The target was an antibiotic biosynthesis monooxygenase from Gammaproteobacteria.

Target sequence: MLTIMATLKVKPEYLSEYLLLAKELTRETFGKRKGCLAYSFLQQRDNPTQFVLYEQWDSQDTLNHHIQWLIEKLGPAKPDGFLPQKLMDMYQDGHVNYYRVME

Starting nanobody (VHH), numbered sequentially along the chain: EVQLQESGGGLVQAGGSLRLSCAASGRTSILDIVGWFRQAPGKEREFVAEIFLIGGSTYYADSVKGRFTISRDNAKNTVYLQMNSLKPEDTAVYYCAAAESAYSHDLYWGQGTQVTVSS

A model of the two together, with the target as the first chain:
């Protein structure tokens, strides 16, 4: 099981579009994508461009298939990146941390 | 840091095959994804193929799907691009690139290797 926190800073000019996309991705991922155990976009209360995407996947393989599906859904990768240009253009910055759930 | 070194480029006739190698050195344990990009003269650089180093999932640009295969040898910290059924339009400088995450804005880049496909 993978537990992931993606800390994401959205460019202010893309905030409204990003909110709509985040709702759409949540609706299409949680309860629908194979192996997805959790999928939530969390907006910081006092800093509206700062987000955390909280994800849990039952394996690395199911996470990797979900990332591939994102590329197919959102269009081609940037010339110098691994994620869709549409998505990467909305972010000012991003970082991913993996966690172990304490029993 | 991470350093990437491509090799295996060269001149080949249309219909032929080449295998490119991307050897990674330095702090390679931080990498999650490696890919190949290419740039033809007068064109923008374009994505070719990628592989996730954990799990081994792959993705290909439509223009190379079915002809190119990306693979890895984790023991050698090397990623390969097997290019079959080469066409003149595959002529480009091929770059290896790597990142700590698919979400990364900053990639580590190799110097590039020339592939020339003659008709």
């Amino acid at each position: 099981m993978l537990t992931i926190m993606a800390t994401l800073k959205v460019k202010p000019e893309y905030l409204s579009e990003y909110l709509l996309l985040a709702k759409e991705l949540t609706r299409e991922t949680f309860g629908k994508r194979k192996g997805c155990l959790a999928y939530s976009f969390l907006q910081q209360r006092d800093n509206p461009t700062q987000f955390v995407l909280y994800e849990q996947w039952d394996s690395q393989d199911t996470l990797n298939h979900h990332i591939q599906w994102l590329i197919e859904k959102l269009g081609p990768a940037k010339p110098d990146g691994f994620l869709p240009q549409k998505l990467m253009d909305m972010y000012q910055d991003g970082h991913v941390n993996y966690y172990r759930v304490m029993e | 840091e991470v350093q990437l070194q491509e090799s295996g480029g060269g001149l080949v006739q249309a219909g032929g095959s080449l295998r490119l190698s991307c050897a990674a050195s330095g702090r390679t344990s931080i990498l999650d994804i490696v890919g190949w990009f290419r740039q033809a003269p007068g064109k923008e650089r374009e994505f070719v193929a990628e592989i996730f180093l954990i799990g081994g999932s792959t993705y290909y640009a439509d223009s190379v799907k079915g002809r190119f295969t990306i693979s890895r040898d984790n023991a050698k910290n090397t990623v390969y691009l097997q290019m079959n059924s080469l066409k003149p339009e595959d002529t480009a400088v091929y770059y290896c690139a790597a990142a700590e995450s698919a979400y990364s804005h900053d990639l580590y880049w190799g110097q590039g290797t020339q592939v020339t496909v003659s008709s």

All structures and effects on binding were predicted by computer rather than measured.

## Variant 1: G35F/A99M/H105W

G35F/A99M/H105W added bulk to CDR1 and CDR3 of the starting nanobody, which had no reliable placement on the target. The variant ranked lower. It could not be placed reliably either, so no contacts explained the drop.

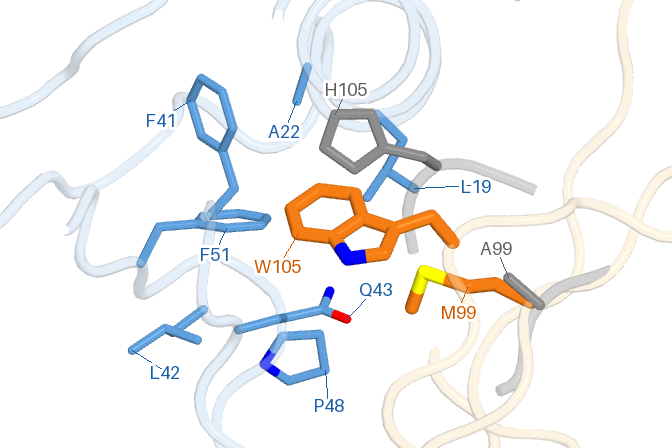
H105W/A99M near target F41, L42 and F51, with the old binder overlaid on the new pose (old side chains gray, new ones orange, target residues blue). Each close-up shows one of several predicted models, with close polar atoms joined by dashes; the text follows the consensus of the predictions, so the two can differ.

## Variant 2: F52W/S57F/Y59L

F52W/S57F/Y59L changed CDR2 of the starting design, where the original residues had no defined partners. This variant was predicted to bind far better and became the current lead. CDR2 now lay against a target helix: binder W52 met I67, binder L59 met I71, and binder F57 spanned N64, I67, Q68 and I71. Covering those isoleucines with nonpolar side chains probably helped settle the pose, though no single mutation could be credited.

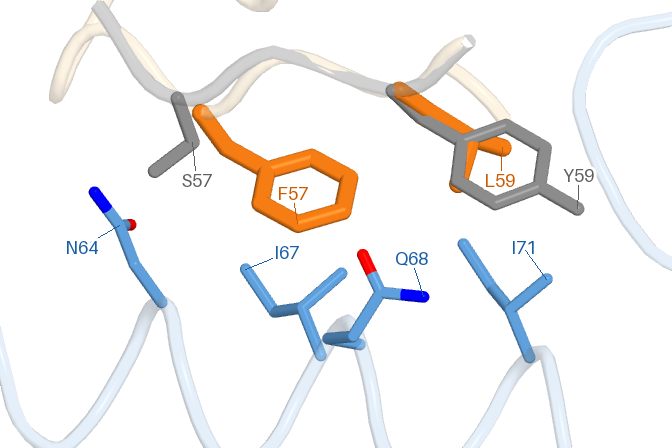
S57F/Y59L beside target N64, I67, Q68 and I71, with the old binder overlaid on the new pose.

## Variant 3: W52Y/S104A

W52Y/S104A replaced the tryptophan resting on target I67 and a CDR3 serine that grazed target M88. The pair was predicted to weaken binding greatly. Y52 only brushed target I67 and Y98, while A104 stayed marginal. Binder F57 also lost target Q68 and I71, and binder G55 lost its hydrogen bond to target N64, suggesting that CDR2 had loosened from the helix.

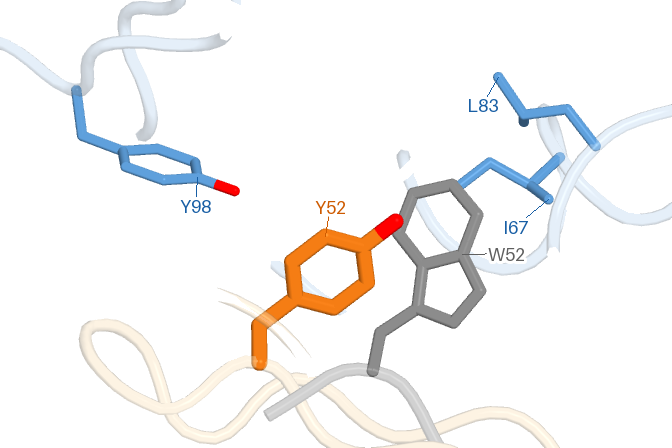
W52Y with target I67, L83 and Y98.

## Variant 4: I33P/W52T/L59D/S104G

I33P/W52T/L59D/S104G altered residues touching target F82, I67, I71 and, faintly, M88. The variant ranked far worse and had no dependable pose. Smaller or charged side chains likely stripped away nonpolar packing, and proline may have distorted CDR1.

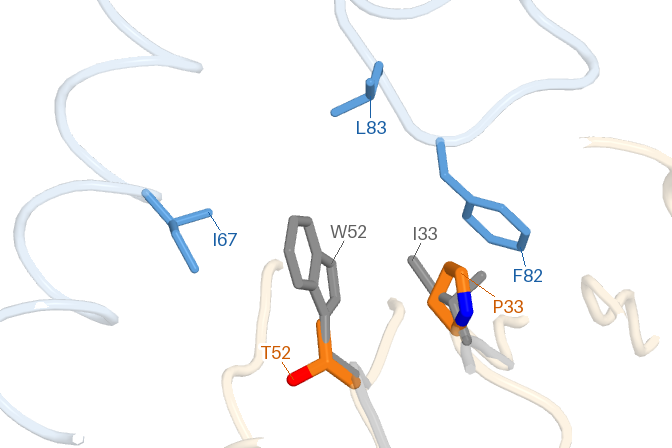
W52T/I33P overlaid on the earlier pose, near target I67, F82 and L83.

## Variant 5: G55A/G56L/L107S

G55A/G56L/L107S replaced two CDR2 glycines beside target N64, the first hydrogen-bonded to it through the backbone, and a CDR3 leucine lying on target F82. The result was expected to be a weaker binder. The A55 backbone bonded to target Q60 instead, S107 made only glancing contact, and binder W52 and F57 lost packing along the helix. New contacts with target Y98 and L63 apparently did not compensate.

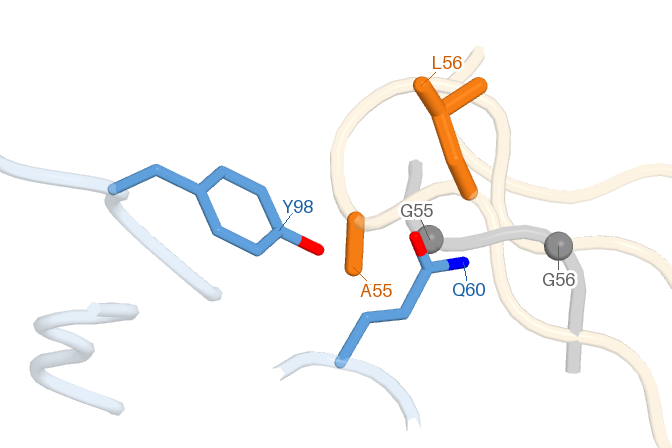
G55A/G56L with target Q60 and Y98.

## Variant 6: G55A/G56K/A98F/Y103N

G55A/G56K/A98F/Y103N changed the same glycines, an alanine at the edge of target F82, and the CDR3 tyrosine nestled among target L8, L83, Y91, G94 and V96. It ranked far lower. N103 bonded to the backbone of target H95 but no longer packed against L83 or V96. Binder A55 and K56 met target Q60, and binder F98 stayed peripheral. The added hydrogen bonds were probably poor substitutes for a ring filling a nonpolar pocket.

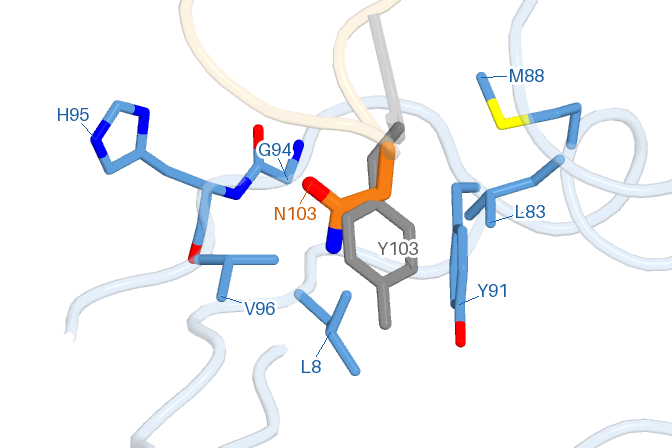
Y103N among target L8, L83, Y91, H95 and V96.

## Variant 7: D32E/G55E

D32E/G55E lengthened a CDR1 aspartate that skimmed target V96 and Y98, and replaced the glycine bonded to target N64. Predicted binding was much worse. E32 had no stable partner, while E55 packed against and hydrogen-bonded to target Y98 but lacked the bond to N64. Losing that link to the helix may have contributed, though the contacts did not fully explain so large a drop.

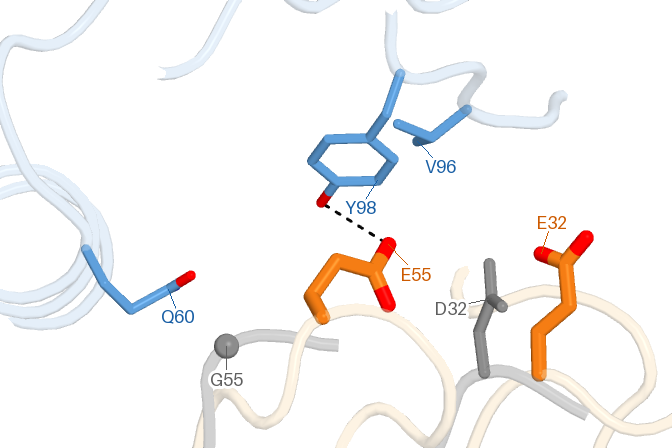
G55E/D32E with target Q60, V96 and Y98.

## Variant 8: D32E/Y103F

D32E/Y103F paired the same peripheral CDR1 mutation with removal of the hydroxyl from the binder's pocket-filling tyrosine. The ranking was essentially unchanged, and variant 2 remained the current lead. E32 bonded to target H95, and F103 kept the tyrosine's packing partners, suggesting that the ring mattered more than its hydroxyl.

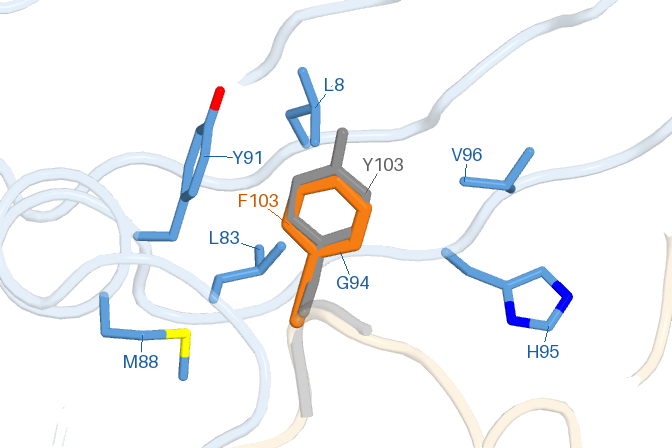
Y103F among target L8, L83, Y91, G94 and V96.

## Variant 9: G35L/T58K/Y103D

G35L/T58K/Y103D changed residues lightly touching target F82 and Q68, along with the tyrosine in the pocket. The variant was predicted to bind far worse and could not be placed with confidence. Burying a carboxylate among nonpolar residues is costly, which made Y103D a plausible cause, although it was not tested alone.

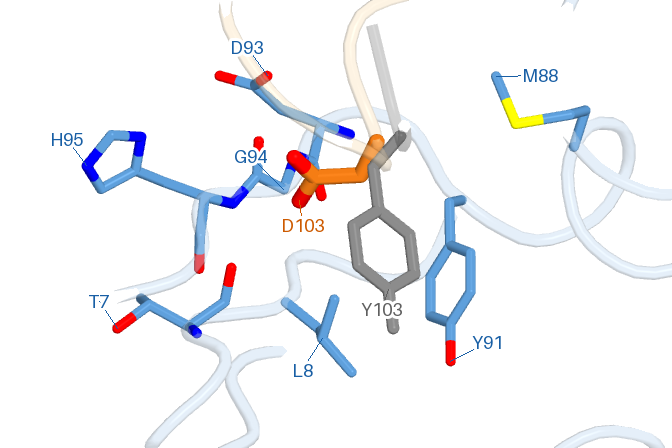
Y103D overlaid on the earlier pose, near target L8, Y91 and G94.

## Variant 10: W52F/I54R/L59Y/H105Q

W52F/I54R/L59Y/H105Q replaced residues lying against target I67, Y98, I71 and M88, respectively; the histidine also bonded to the backbone of target Y91. The variant ranked about level with the current lead and was not kept. F52 lost steady contact, but R54 held target Y98, Y59 covered target Q68 and I71, and Q105 bonded to the target backbone at M88 and Y91. Gains and losses may have balanced.

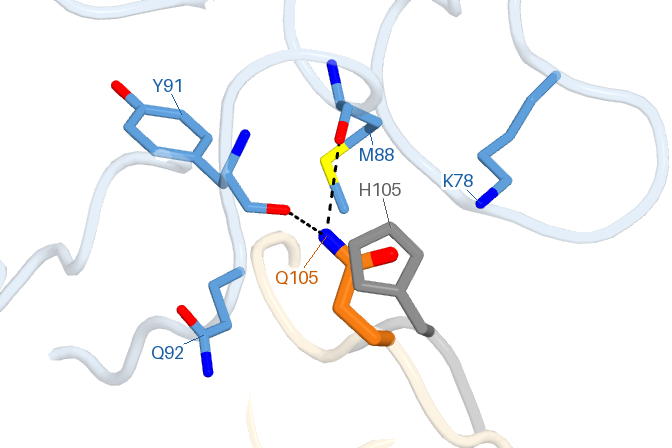
H105Q with target K78, M88, Y91 and Q92.

## Variant 11: W52Y/S101R/A102S

W52Y/S101R/A102S altered the tryptophan on target I67, a serine bonded to the backbone of target G94, and an alanine against target L83. A much weaker binder was predicted. Neither Y52 nor R101 held a stable contact, and S102 merely grazed target G94 and V96. This stretch of CDR3 may have lain too close to the target to accommodate arginine.

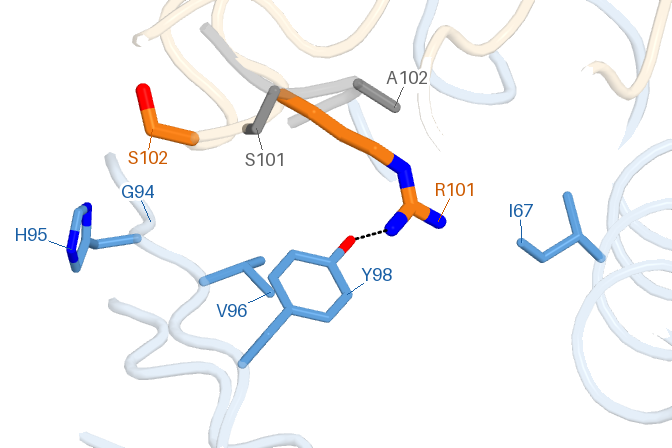
A102S/S101R near target G94, H95 and V96, with the old binder overlaid on the new pose.

## Variant 12: F57D/S101T/A102G/S104L

F57D/S101T/A102G/S104L changed the phenylalanine spanning the target helix and the small CDR3 residues next to target G94, L83 and M88. It ranked far lower, with no trustworthy pose. Aspartate was probably a poor cover for target I67 and I71, though the CDR3 mutations could also have contributed.

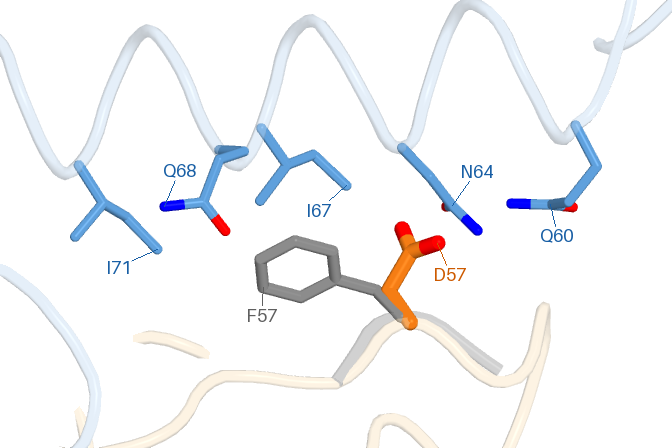
F57D overlaid on the earlier pose, beside target N64, I67, Q68 and I71.

## Variant 13: I33V/F57Y

I33V/F57Y trimmed the isoleucine on target F82 and added a hydroxyl to the ring on the target helix. Predicted binding hardly changed, so the current lead stayed. Both residues kept their packing, Y57 gained a hydrogen bond to target Q68, and binder L107 reached target D80. The new bond may have done little more than replace bonds to water.

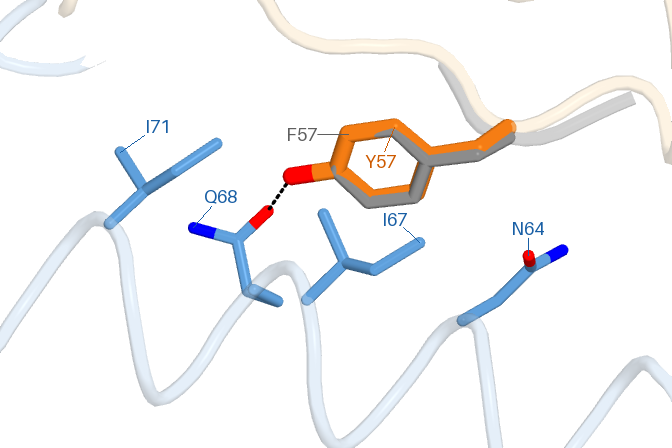
F57Y with target N64, I67, Q68 and I71.

## Variant 14: W52F/A99I/L107V

W52F/A99I/L107V changed the tryptophan on target I67 and two CDR3 residues pressed against target F82. The mutations were predicted to weaken binding sharply, and no reliable pose remained. Since W52F had been tolerated in variant 10, albeit with different partners, suspicion fell on the altered fit of branched side chains around target F82.

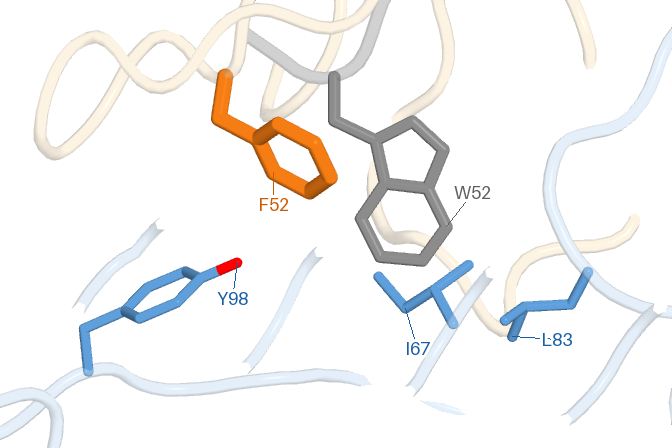
W52F with target I67, L83 and Y98.

## Variant 15: F57L/L59F/S101R/H105L

F57L/L59F/S101R/H105L swapped two side chains on the target helix and replaced those bonded to the target backbone at G94 and Y91. The variant ranked much worse and lacked a credible placement. Leucine's side chain cannot hydrogen-bond and arginine is far longer than serine, so both CDR3 bonds were plausibly disrupted.

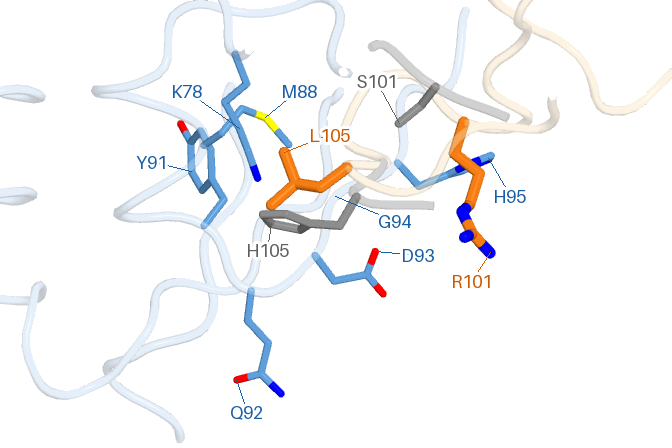
H105L/S101R overlaid on the earlier pose, near target M88, Y91 and G94.

## Variant 16: D32I/G55T/A102V/H105D

D32I/G55T/A102V/H105D replaced the aspartate skimming target V96 and Y98, the glycine bonded to N64, the alanine on L83 and the histidine at M88 and Y91. It was expected to be a far weaker binder. Without a dependable pose the cause was uncertain, but crowding at target L83 and a charge beside target M88 were both candidates.

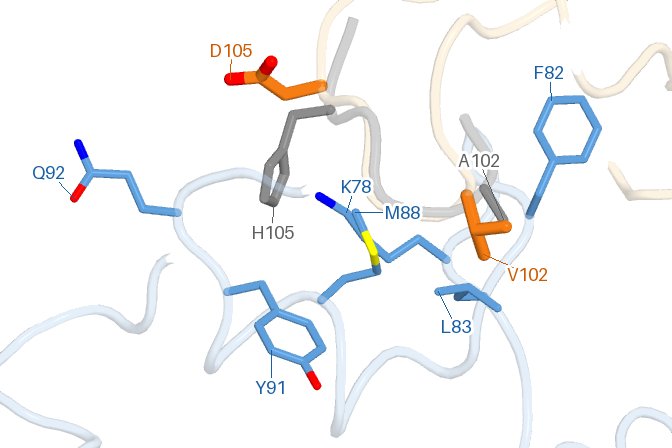
A102V/H105D overlaid on the earlier pose, near target L83, M88 and Y91.

## Variant 17: L59V/A97D/L107V

L59V/A97D/L107V shortened the leucines on target I71 and F82 and replaced an alanine at the fringe of F82. It ranked far lower. V59 shifted to target I67, and binder W52 and G55 lost their hold on the helix. Binder D97 now lay against target F82, while binder V107 and framework F37 did not. Trading nonpolar neighbors for a carboxylate likely suited that ring poorly.

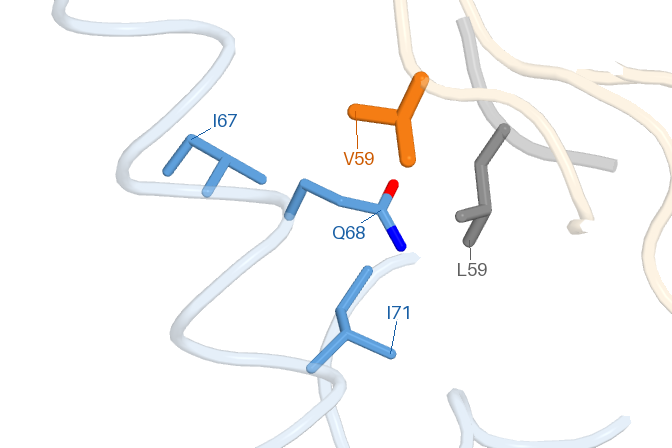
L59V with target I67, Q68 and I71.

## Variant 18: D32E/G55E/L59S/Y103F

D32E/G55E/L59S/Y103F changed the aspartate near target V96 and Y98, the glycine bonded to N64, the leucine on I71 and the tyrosine in the pocket. The variant ranked higher and replaced variant 2 as the current lead.

E55 packed against and bonded to target Y98, this time keeping the backbone bond to N64. F103 added target H95 to its contacts and binder W52 reached target L83, while E32 and S59 touched little. D32E/G55E had fared badly in variant 7, so its effect depended on the accompanying mutations. Perhaps the smaller S59 let CDR2 engage helix and strand together, but no variant isolated it.

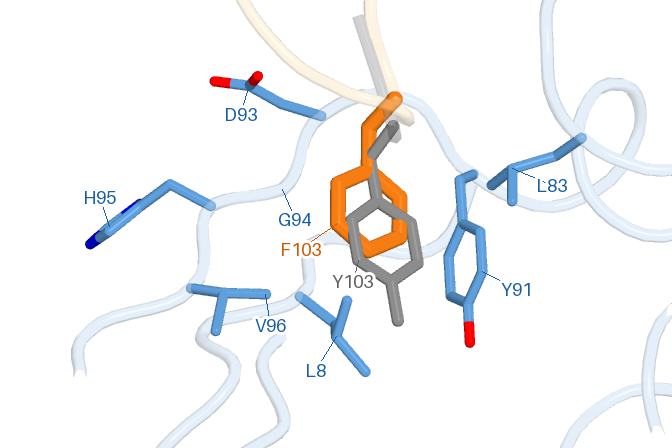
Y103F among target L8, L83, Y91, H95 and V96.

## Variant 19: I54R/G56D

I54R/G56D changed two CDR2 residues that, in the current lead, only brushed target Y98 and N64. The pair was predicted to strengthen binding and was carried forward. R54 lay against target Y98 and hydrogen-bonded to the backbone of V96, whereas D56 remained marginal. Arginine's long reach and polar tip offered the likelier explanation, although the two mutations were not separated.

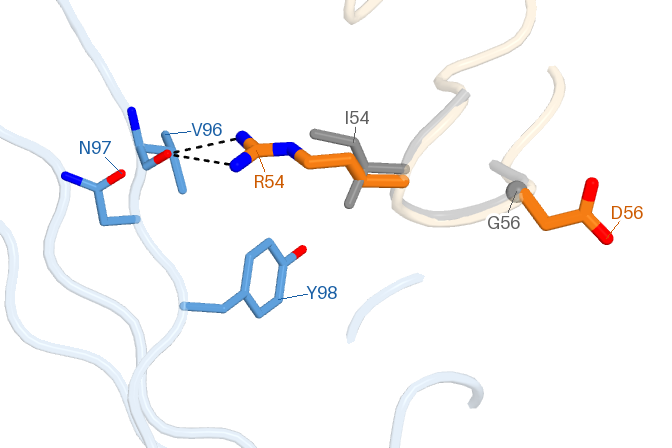
I54R/G56D with target V96, N97 and Y98.

## The final design and the target's preferences

Variant 19 was the best overall and was predicted to bind far better than the start, with a confidently modelled interface. It carried D32E/F52W/I54R/G55E/G56D/S57F/Y59S/Y103F.

Final sequence: EVQLQESGGGLVQAGGSLRLSCAASGRTSILEIVGWFRQAPGKEREFVAEIWLREDFTSYADSVKGRFTISRDNAKNTVYLQMNSLKPEDTAVYYCAAAESAFSHDLYWGQGTQVTVSS

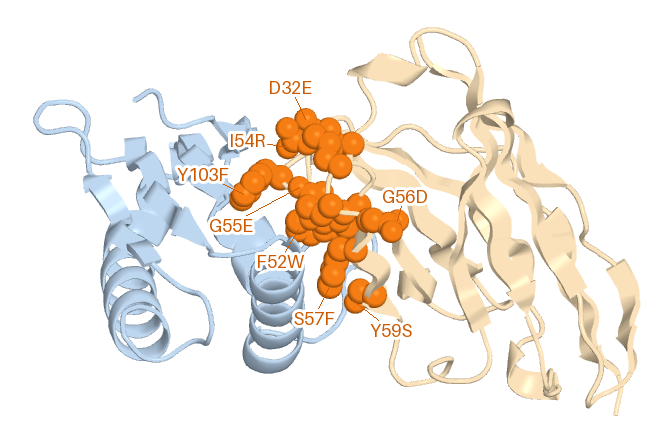
The whole final complex, with the target pale blue, the binder pale orange and side chains that differ from the start as orange spheres.

In CDR2, the predictions favored an aromatic ring at binder position 57, phenylalanine or tyrosine, across the target helix from N64 to I71, supported by tryptophan at 52. Long polar side chains, binder R54 and E55, suited the target strand at V96 and Y98 when the backbone at 55 also kept its bond to target N64. Binder position 59 accepted leucine, tyrosine or serine, depending on the other mutations.

In CDR3, they favored phenylalanine or tyrosine at 103, in the pocket lined by target L8, L83, Y91 and V96. Beside it they favored the small S101 and A102, and histidine or glutamine at 105 to bond with the target backbone. Target F82 was best enclosed by the binder's nonpolar I33, F37, A99 and L107, with E50 alongside and framework R45 bonding to the backbone of target P79.

Because mutations always came in groups, the warnings were less certain for any one position. The predictions disfavored variants that put aspartate against the nonpolar patches, removed the ring at binder position 57 or 103, placed tyrosine at 52, enlarged 99 or 101, or shortened the leucine at 107.